The binder covered a patch of a glutaredoxin domain-containing protein centred on its cysteine-proline-tyrosine-cysteine motif. Two tyrosines and a proline offered ring surfaces there, bordered by charged side chains and exposed backbone.

Target sequence: MASAFVKDTIKANKVVVFSKTYCPYCVKAKRALQQLTTNFHVVELDQRGDGDAIQDALLDLTGARSVPRVFVAGKFIGGGDDTAAKAASGELKTLLADVGAL

Starting design, a 91-residue minibinder: SEDLEMLDRVYEVVMEVVSEESKEIVREQYEAMKKDPNFERDFEEQLEEHGAMTPEGVAALLFAMLVNALPEKDQKRARKRFKEFMKELAQ

Predicted structure:
């Protein structure tokens, strides 16, 4: 159920952030994305009953259950620190442009 | 737990100084953190990931969690008060 949900979500949306509302690293990642695109989908795990199961599925896919988990065109690009670094270097803009998410 | 005790202390510090409008936002964040059954596990993982496994690191991350959604004005006010709290903690 949760593994299928994650796979379906990252397939259906060019940019996906798995997040918790109170997480400052998630806020940082969302702000970095907001500067580049309005086309990103957010899943707030703390607002769902199946949030723990989704985090377990993210562990399998990315190597960690921590949030944020950021995906572009179905590919994991990093957590909060990686996303912020990519934003600062210009790489995030390039990744988004390559998939038409700008 | 020690993390939840620190959360309560940092919550009180933030609530001392933020606007009445911001108090509701801080309360909502505080309640979301306490209601999340995985909060402590996930919080500890974030501390490890960022190399912040000290009382100061714990307090700083909890502070960030409580104030991240506030207007800049209230975040600035809260940071000023929090610096005083951190000096107390270091003693």
């Amino acid at each position: 159920m949760a593994s299928a949900f994650v796979k379906d979500t990252i397939k259906a949306n060019k940019v996906v952030v798995f997040s918790k509302t109170y997480c400052p690293y998630c806020v940082k990642a969302k702000r970095a994305l907001q500067q580049l695109t309005t086309n990103f989908h957010v899943v707030e795990l703390d607002q769902r009953g199946d949030g723990d199961a989704i985090q377990d599925a993210l562990l399998d896919l990315t190597g960690a259950r921590s949030v944020p988990r950021v995906f572009v065109a179905g590919k994991f690009i990093g957590g909060g620190d990686d996303t912020a670094a990519k934003a600062a270097s210009g790489e995030l803009k390039t990744l988004l442009a390559d998939v038409g998410a700008l | 737990s020690e993390d939840l005790e620190m959360l309560d202390r940092v919550y009180e510090v933030v609530m001392e100084v933020v606007s009445e409008e911001s108090k509701e936002i801080v309360r909502e964040q505080y309640e979301a953190m306490k209601k999340d059954p995985n909060f402590e596990r996930d919080f500890e993982e974030q501390l490890e990931e960022h190399g912040a496994m000290t009382p100061e690191g714990v307090a700083a991350l909890l502070f960030a969690m409580l104030v991240n959604a506030l207007p800049e004005k209230d975040q600035k006010r809260a940071r000023k008060r929090f610096k005083e709290f951190m000096k107390e903690l270091a003693q």

All structures and outcomes here were computed, and none was measured.

At the start, the binder's Q29, M33, F39 and M65 gathered around target Y22, while its Q46, H50 and L61 lay against target Y25. Binder D36 and D42 formed salt bridges with target K20. Each candidate was built from, and compared with, the best design so far, called the working design.

The first candidate, M33I with D36K, ranked worse. It could not be placed reliably on the target, so its contacts were unknown. Binder M33 had rested against target Y22, and D36 had hydrogen-bonded to that tyrosine while pairing with target K20. A lysine at 36 would face another positive charge, a plausible cost.

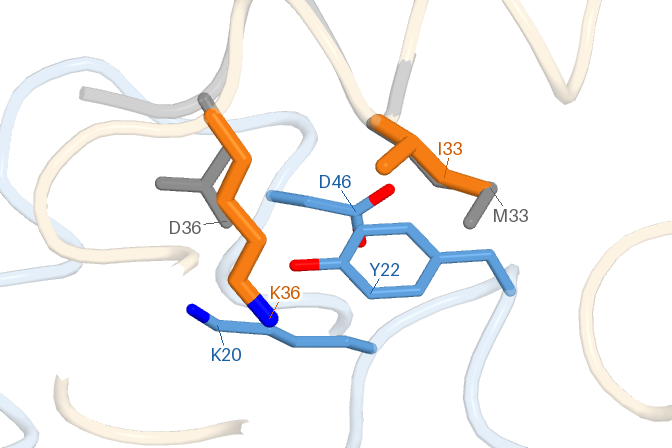
D36K and M33I, overlaid on the earlier pose near target K20, Y22 and D46, with old side chains gray, new ones orange and target residues blue. The close-ups each come from a single predicted structure, whose polar contacts are dashed; the text follows the consensus of the predictions, so the two can differ.

Q29F, A32V, N38Y and F39I together also ranked worse, with no dependable binding mode. Three of the edits reshaped the surroundings of target Y22, and N38Y replaced the amide that hydrogen-bonded to target D52. Poorer fit around the ring was possible, but no single edit could be blamed.

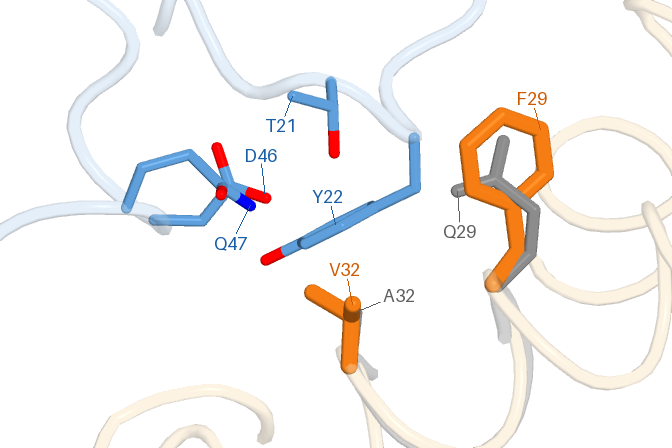
A32V and Q29F beside target T21, Y22, D46 and Q47.

A candidate with D36L, N38L, F39I and Q46F was expected to be a much weaker binder, and its placement was uncertain. Binder D36, N38 and Q46 had bonded to target K20, D52 and the V67 backbone, respectively. Hydrocarbon side chains cannot supply such polar bonds, which may explain the decline.

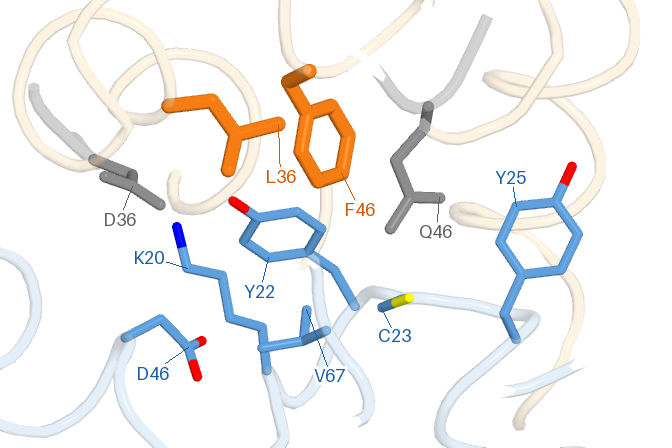
Q46F and D36L, overlaid on the earlier pose near target K20, Y22, Y25 and V67.

Pairing R41I with L61G ranked far worse, again without a trustworthy pose. Binder R41 had formed a salt bridge with target D52, although it sat near the like charge of target R65. Isoleucine gave up the attraction along with the repulsion, while glycine removed the side chain against target Y25 and may have loosened the binder's fourth helix.

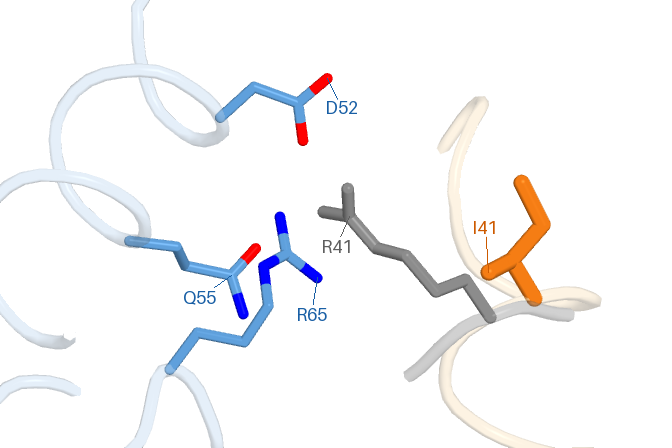
R41I with target D52, Q55 and R65.

F39M and E49I gave a candidate expected to bind more weakly. Methionine still lay against target Y22, as phenylalanine had, but isoleucine lost the hydrogen bond that binder E49 had made to target S66. That loss, or the exchange of a rigid ring for a flexible chain, could have been responsible.

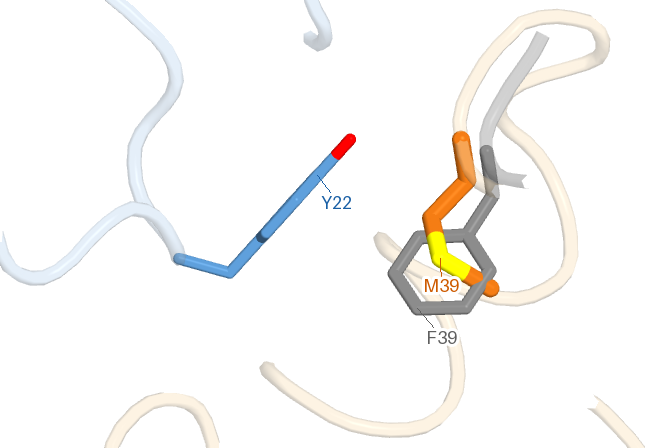
F39M next to target Y22.

The combination of D36G, F39M, Q46W and M65Y ranked far worse and yielded no convincing complex. Glycine removed the carboxylate serving target K20 and Y22. Large rings replaced binder Q46 and M65, which had fitted against target Y25 and P24, and may have crowded the motif.

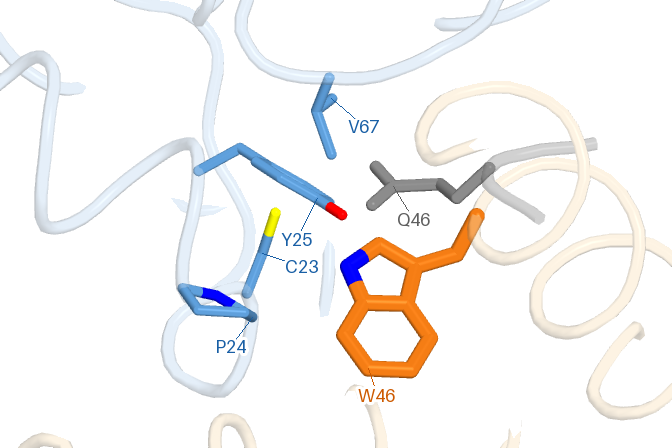
Q46W, overlaid on the earlier pose near target C23, P24, Y25 and V67.

H50R with M65S ranked far better and became the working design. In the binder's third helix, H50 had hydrogen-bonded to target Y25 and D81. Arginine stayed against the tyrosine and formed a salt bridge with D81, a pairing suited to its reach and positive charge. Serine only grazed target Y22 and P24, where methionine had made fuller contact. Binder D36 also settled against target Y22, and R41 gained a hydrogen bond to target Q55. The new charge pair and relief of crowding were both plausible causes, but neither edit was tested alone.

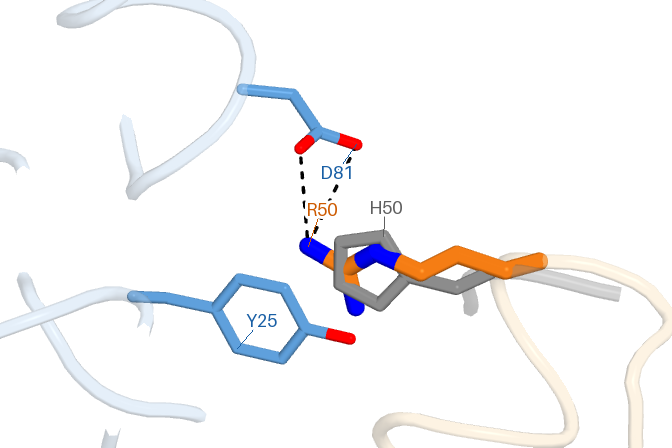
H50R with target Y25 and D81.

Adding M33A, F39L, R50K and A69W produced a candidate that ranked worse. Lysine preserved the contacts with target Y25 and D81, the smaller residues at 33 and 39 still met target Y22, and tryptophan reached target V27. Binder R41 lost its bond to target Q55, but with so much retained, the contacts did not clearly explain the result.

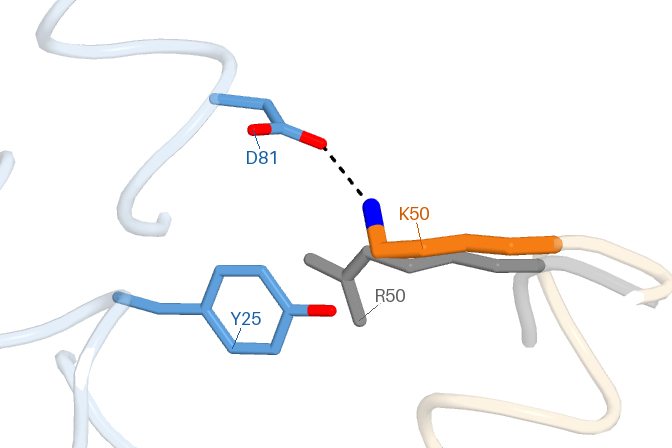
R50K with target Y25 and D81.

With M33K and L61F, the design was expected to be a far weaker binder. Phenylalanine extended the leucine's contacts with target P24 and Y25 to Y22 and C23, and lysine remained against target Y22. However, binder Q29 and D36 no longer rested on that ring, and D36 lost its salt bridge to target K20. Extra bulk, or a new positive charge nearby, may have disturbed this region.

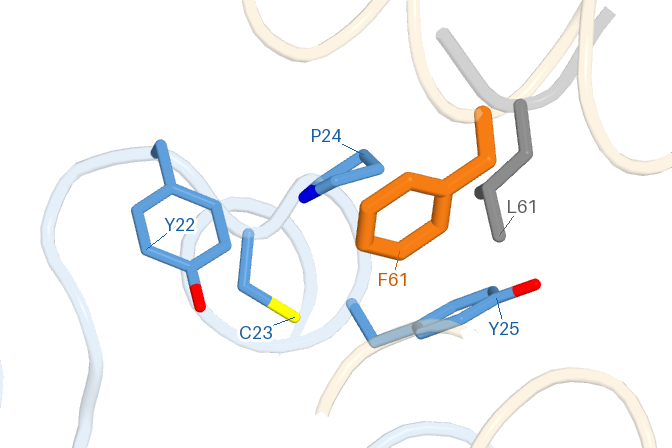
L61F among target Y22, C23, P24 and Y25.

D42E plus Q46V ranked far worse. Valine still touched target Y25 but could not keep the glutamine's hydrogen bond to the target V67 backbone. The longer glutamate took up a bond to that backbone while retaining target K20 and Q55. Meanwhile, the links from binder R41 to target Q55 and from binder E45 to target R65 disappeared, suggesting a less favorable polar network.

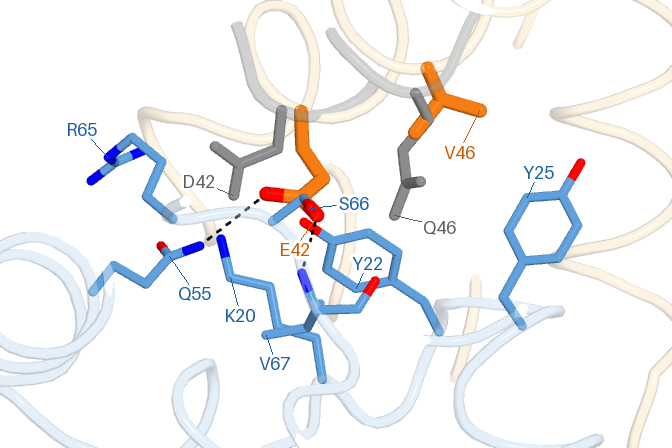
D42E and Q46V with target K20, Y25, Q55, R65 and V67.

The candidate carrying Q29R, A64E, S65M and Q75E ranked far worse as well. Arginine lacked the hydrogen bond that Q29 now made to the target T21 backbone. Glutamate made only slight contact with target P24, a nonpolar ring that probably suited alanine better. The restored methionine regained contact with target Y22 and P24, while binder position 75 stayed off the interface.

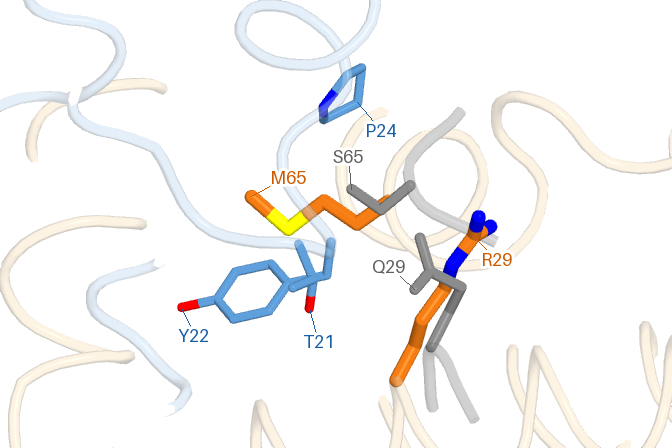
Q29R and S65M beside target T21, Y22 and P24.

For Q29I with L61I, weaker binding was expected. Isoleucine at 29 kept contact with target Y22 but could not hydrogen-bond to the target T21 backbone. At 61 it only brushed target P24 and Y25, so leucine's shape, beyond its hydrophobicity, seemed to matter.

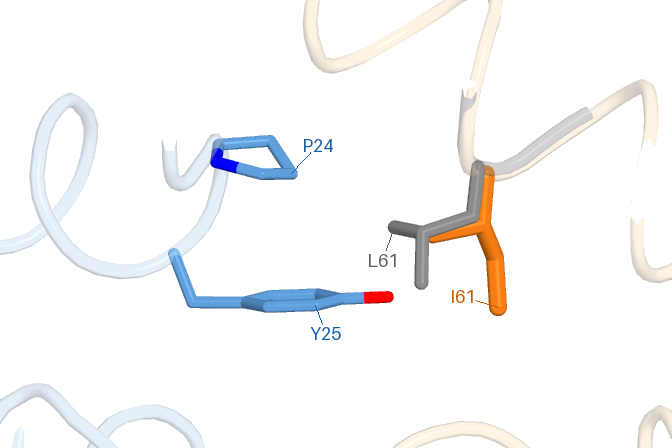
L61I near target P24 and Y25.

Y11V, K35R, Q46N and N68Q ranked better, and all four were carried into the working design. The shorter amide at 46 kept both target Y25 and the V67 backbone bond. The longer amide at 68 moved its hydrogen bond from the backbone of target P24 to that of Y22, retaining target V27 and R31. Binder F43 and S65 gained contact with target Y22 and P24, respectively, while positions 11 and 35 had no lasting contact. A closer fit around the motif was plausible, though the credit could not be divided.

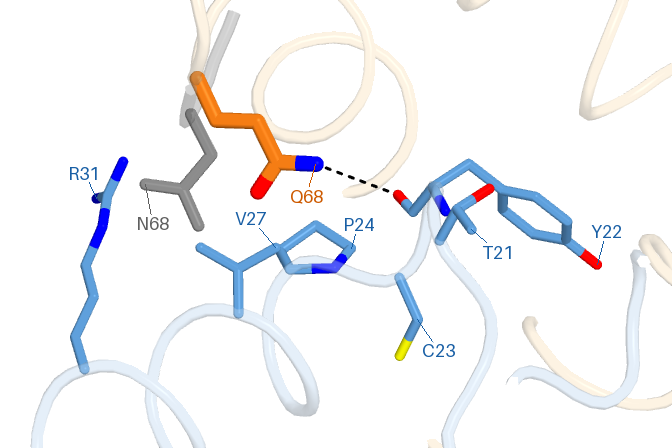
N68Q with target Y22, P24, V27 and R31.

D36T, F39Q, E49L and A64D were together expected to weaken binding greatly, and no reliable pose emerged. They removed the carboxylates that met target K20 and S66, and put polar groups where nonpolar ones had touched target Y22 and P24. Any of these mismatches could have contributed.

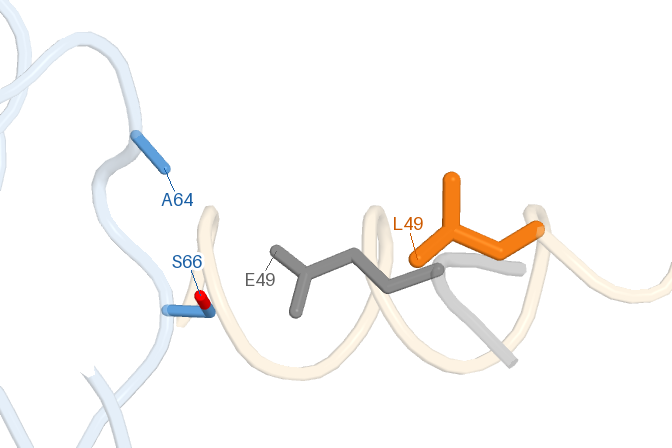
E49L, overlaid on the earlier pose near target A64 and S66.

M15Q with E48R ranked about the same and was not kept. Neither position engaged the target consistently, before or after. Binder D42 gained a salt bridge to target R65 while R41 lost its bonds to target D52 and Q55, shifts that may have offset each other.

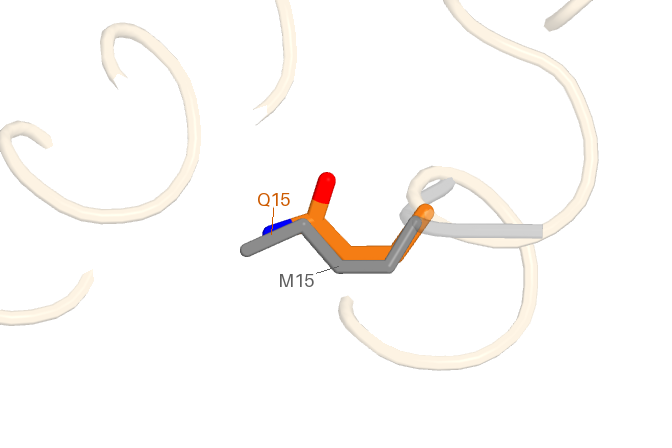
M15Q, with no target residue close enough to be drawn.

A candidate combining D36S, E45K, L61N and Q68E ranked far worse and could not be positioned with confidence. Serine gave up the charge facing target K20, lysine brought a like charge toward target R65, and asparagine replaced the leucine against target P24 and Y25. Glutamate could not ordinarily donate the amide's hydrogen bond to the target Y22 backbone. Each was a credible liability.

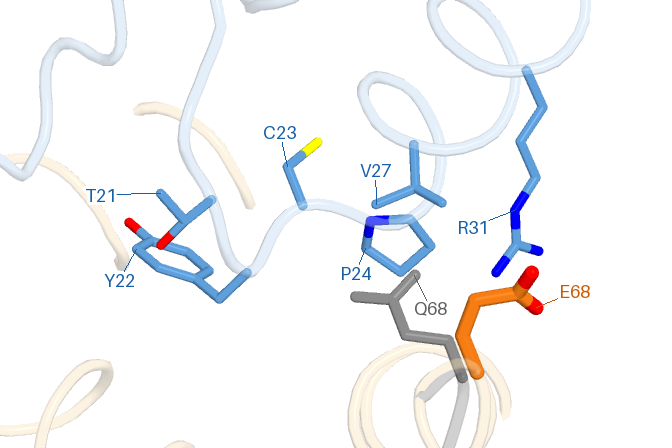
Q68E, overlaid on the earlier pose near target Y22, P24, V27 and R31.

The best design overall carried Y11V, K35R, Q46N, H50R, M65S and N68Q. It ranked far better than the start, and its interface was predicted with confidence.

Final sequence: SEDLEMLDRVVEVVMEVVSEESKEIVREQYEAMKRDPNFERDFEENLEERGAMTPEGVAALLFASLVQALPEKDQKRARKRFKEFMKELAQ

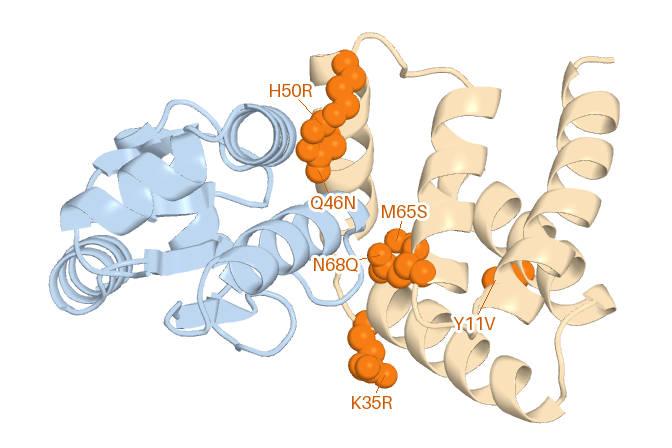
The final complex, with the target pale blue, the binder pale orange and side chains that differ from the start as orange spheres.

The predictions favored a close nonpolar fit around the target's rings: binder M33, F39 and F43 at Y22, leucine at 61 against P24 and Y25, and small residues at 64 and 65 beside P24. Around that core they favored complementary charges, with binder aspartates at 36 and 42 for target K20, and arginines at 41 and 50 for target D52 and D81. Amides at binder 46 and 68 suited the exposed backbone of target V67 and Y22, and glutamate at 49 suited target S66.

The changes to avoid were removing the acid at binder 36, replacing F39 or L61, putting a charge at 64, and trading the hydrogen-bonding side chains at 29, 46 or 49 for hydrophobic ones. Every candidate with one of these ranked worse, but always alongside other edits, so the preferences for individual positions remained inferences.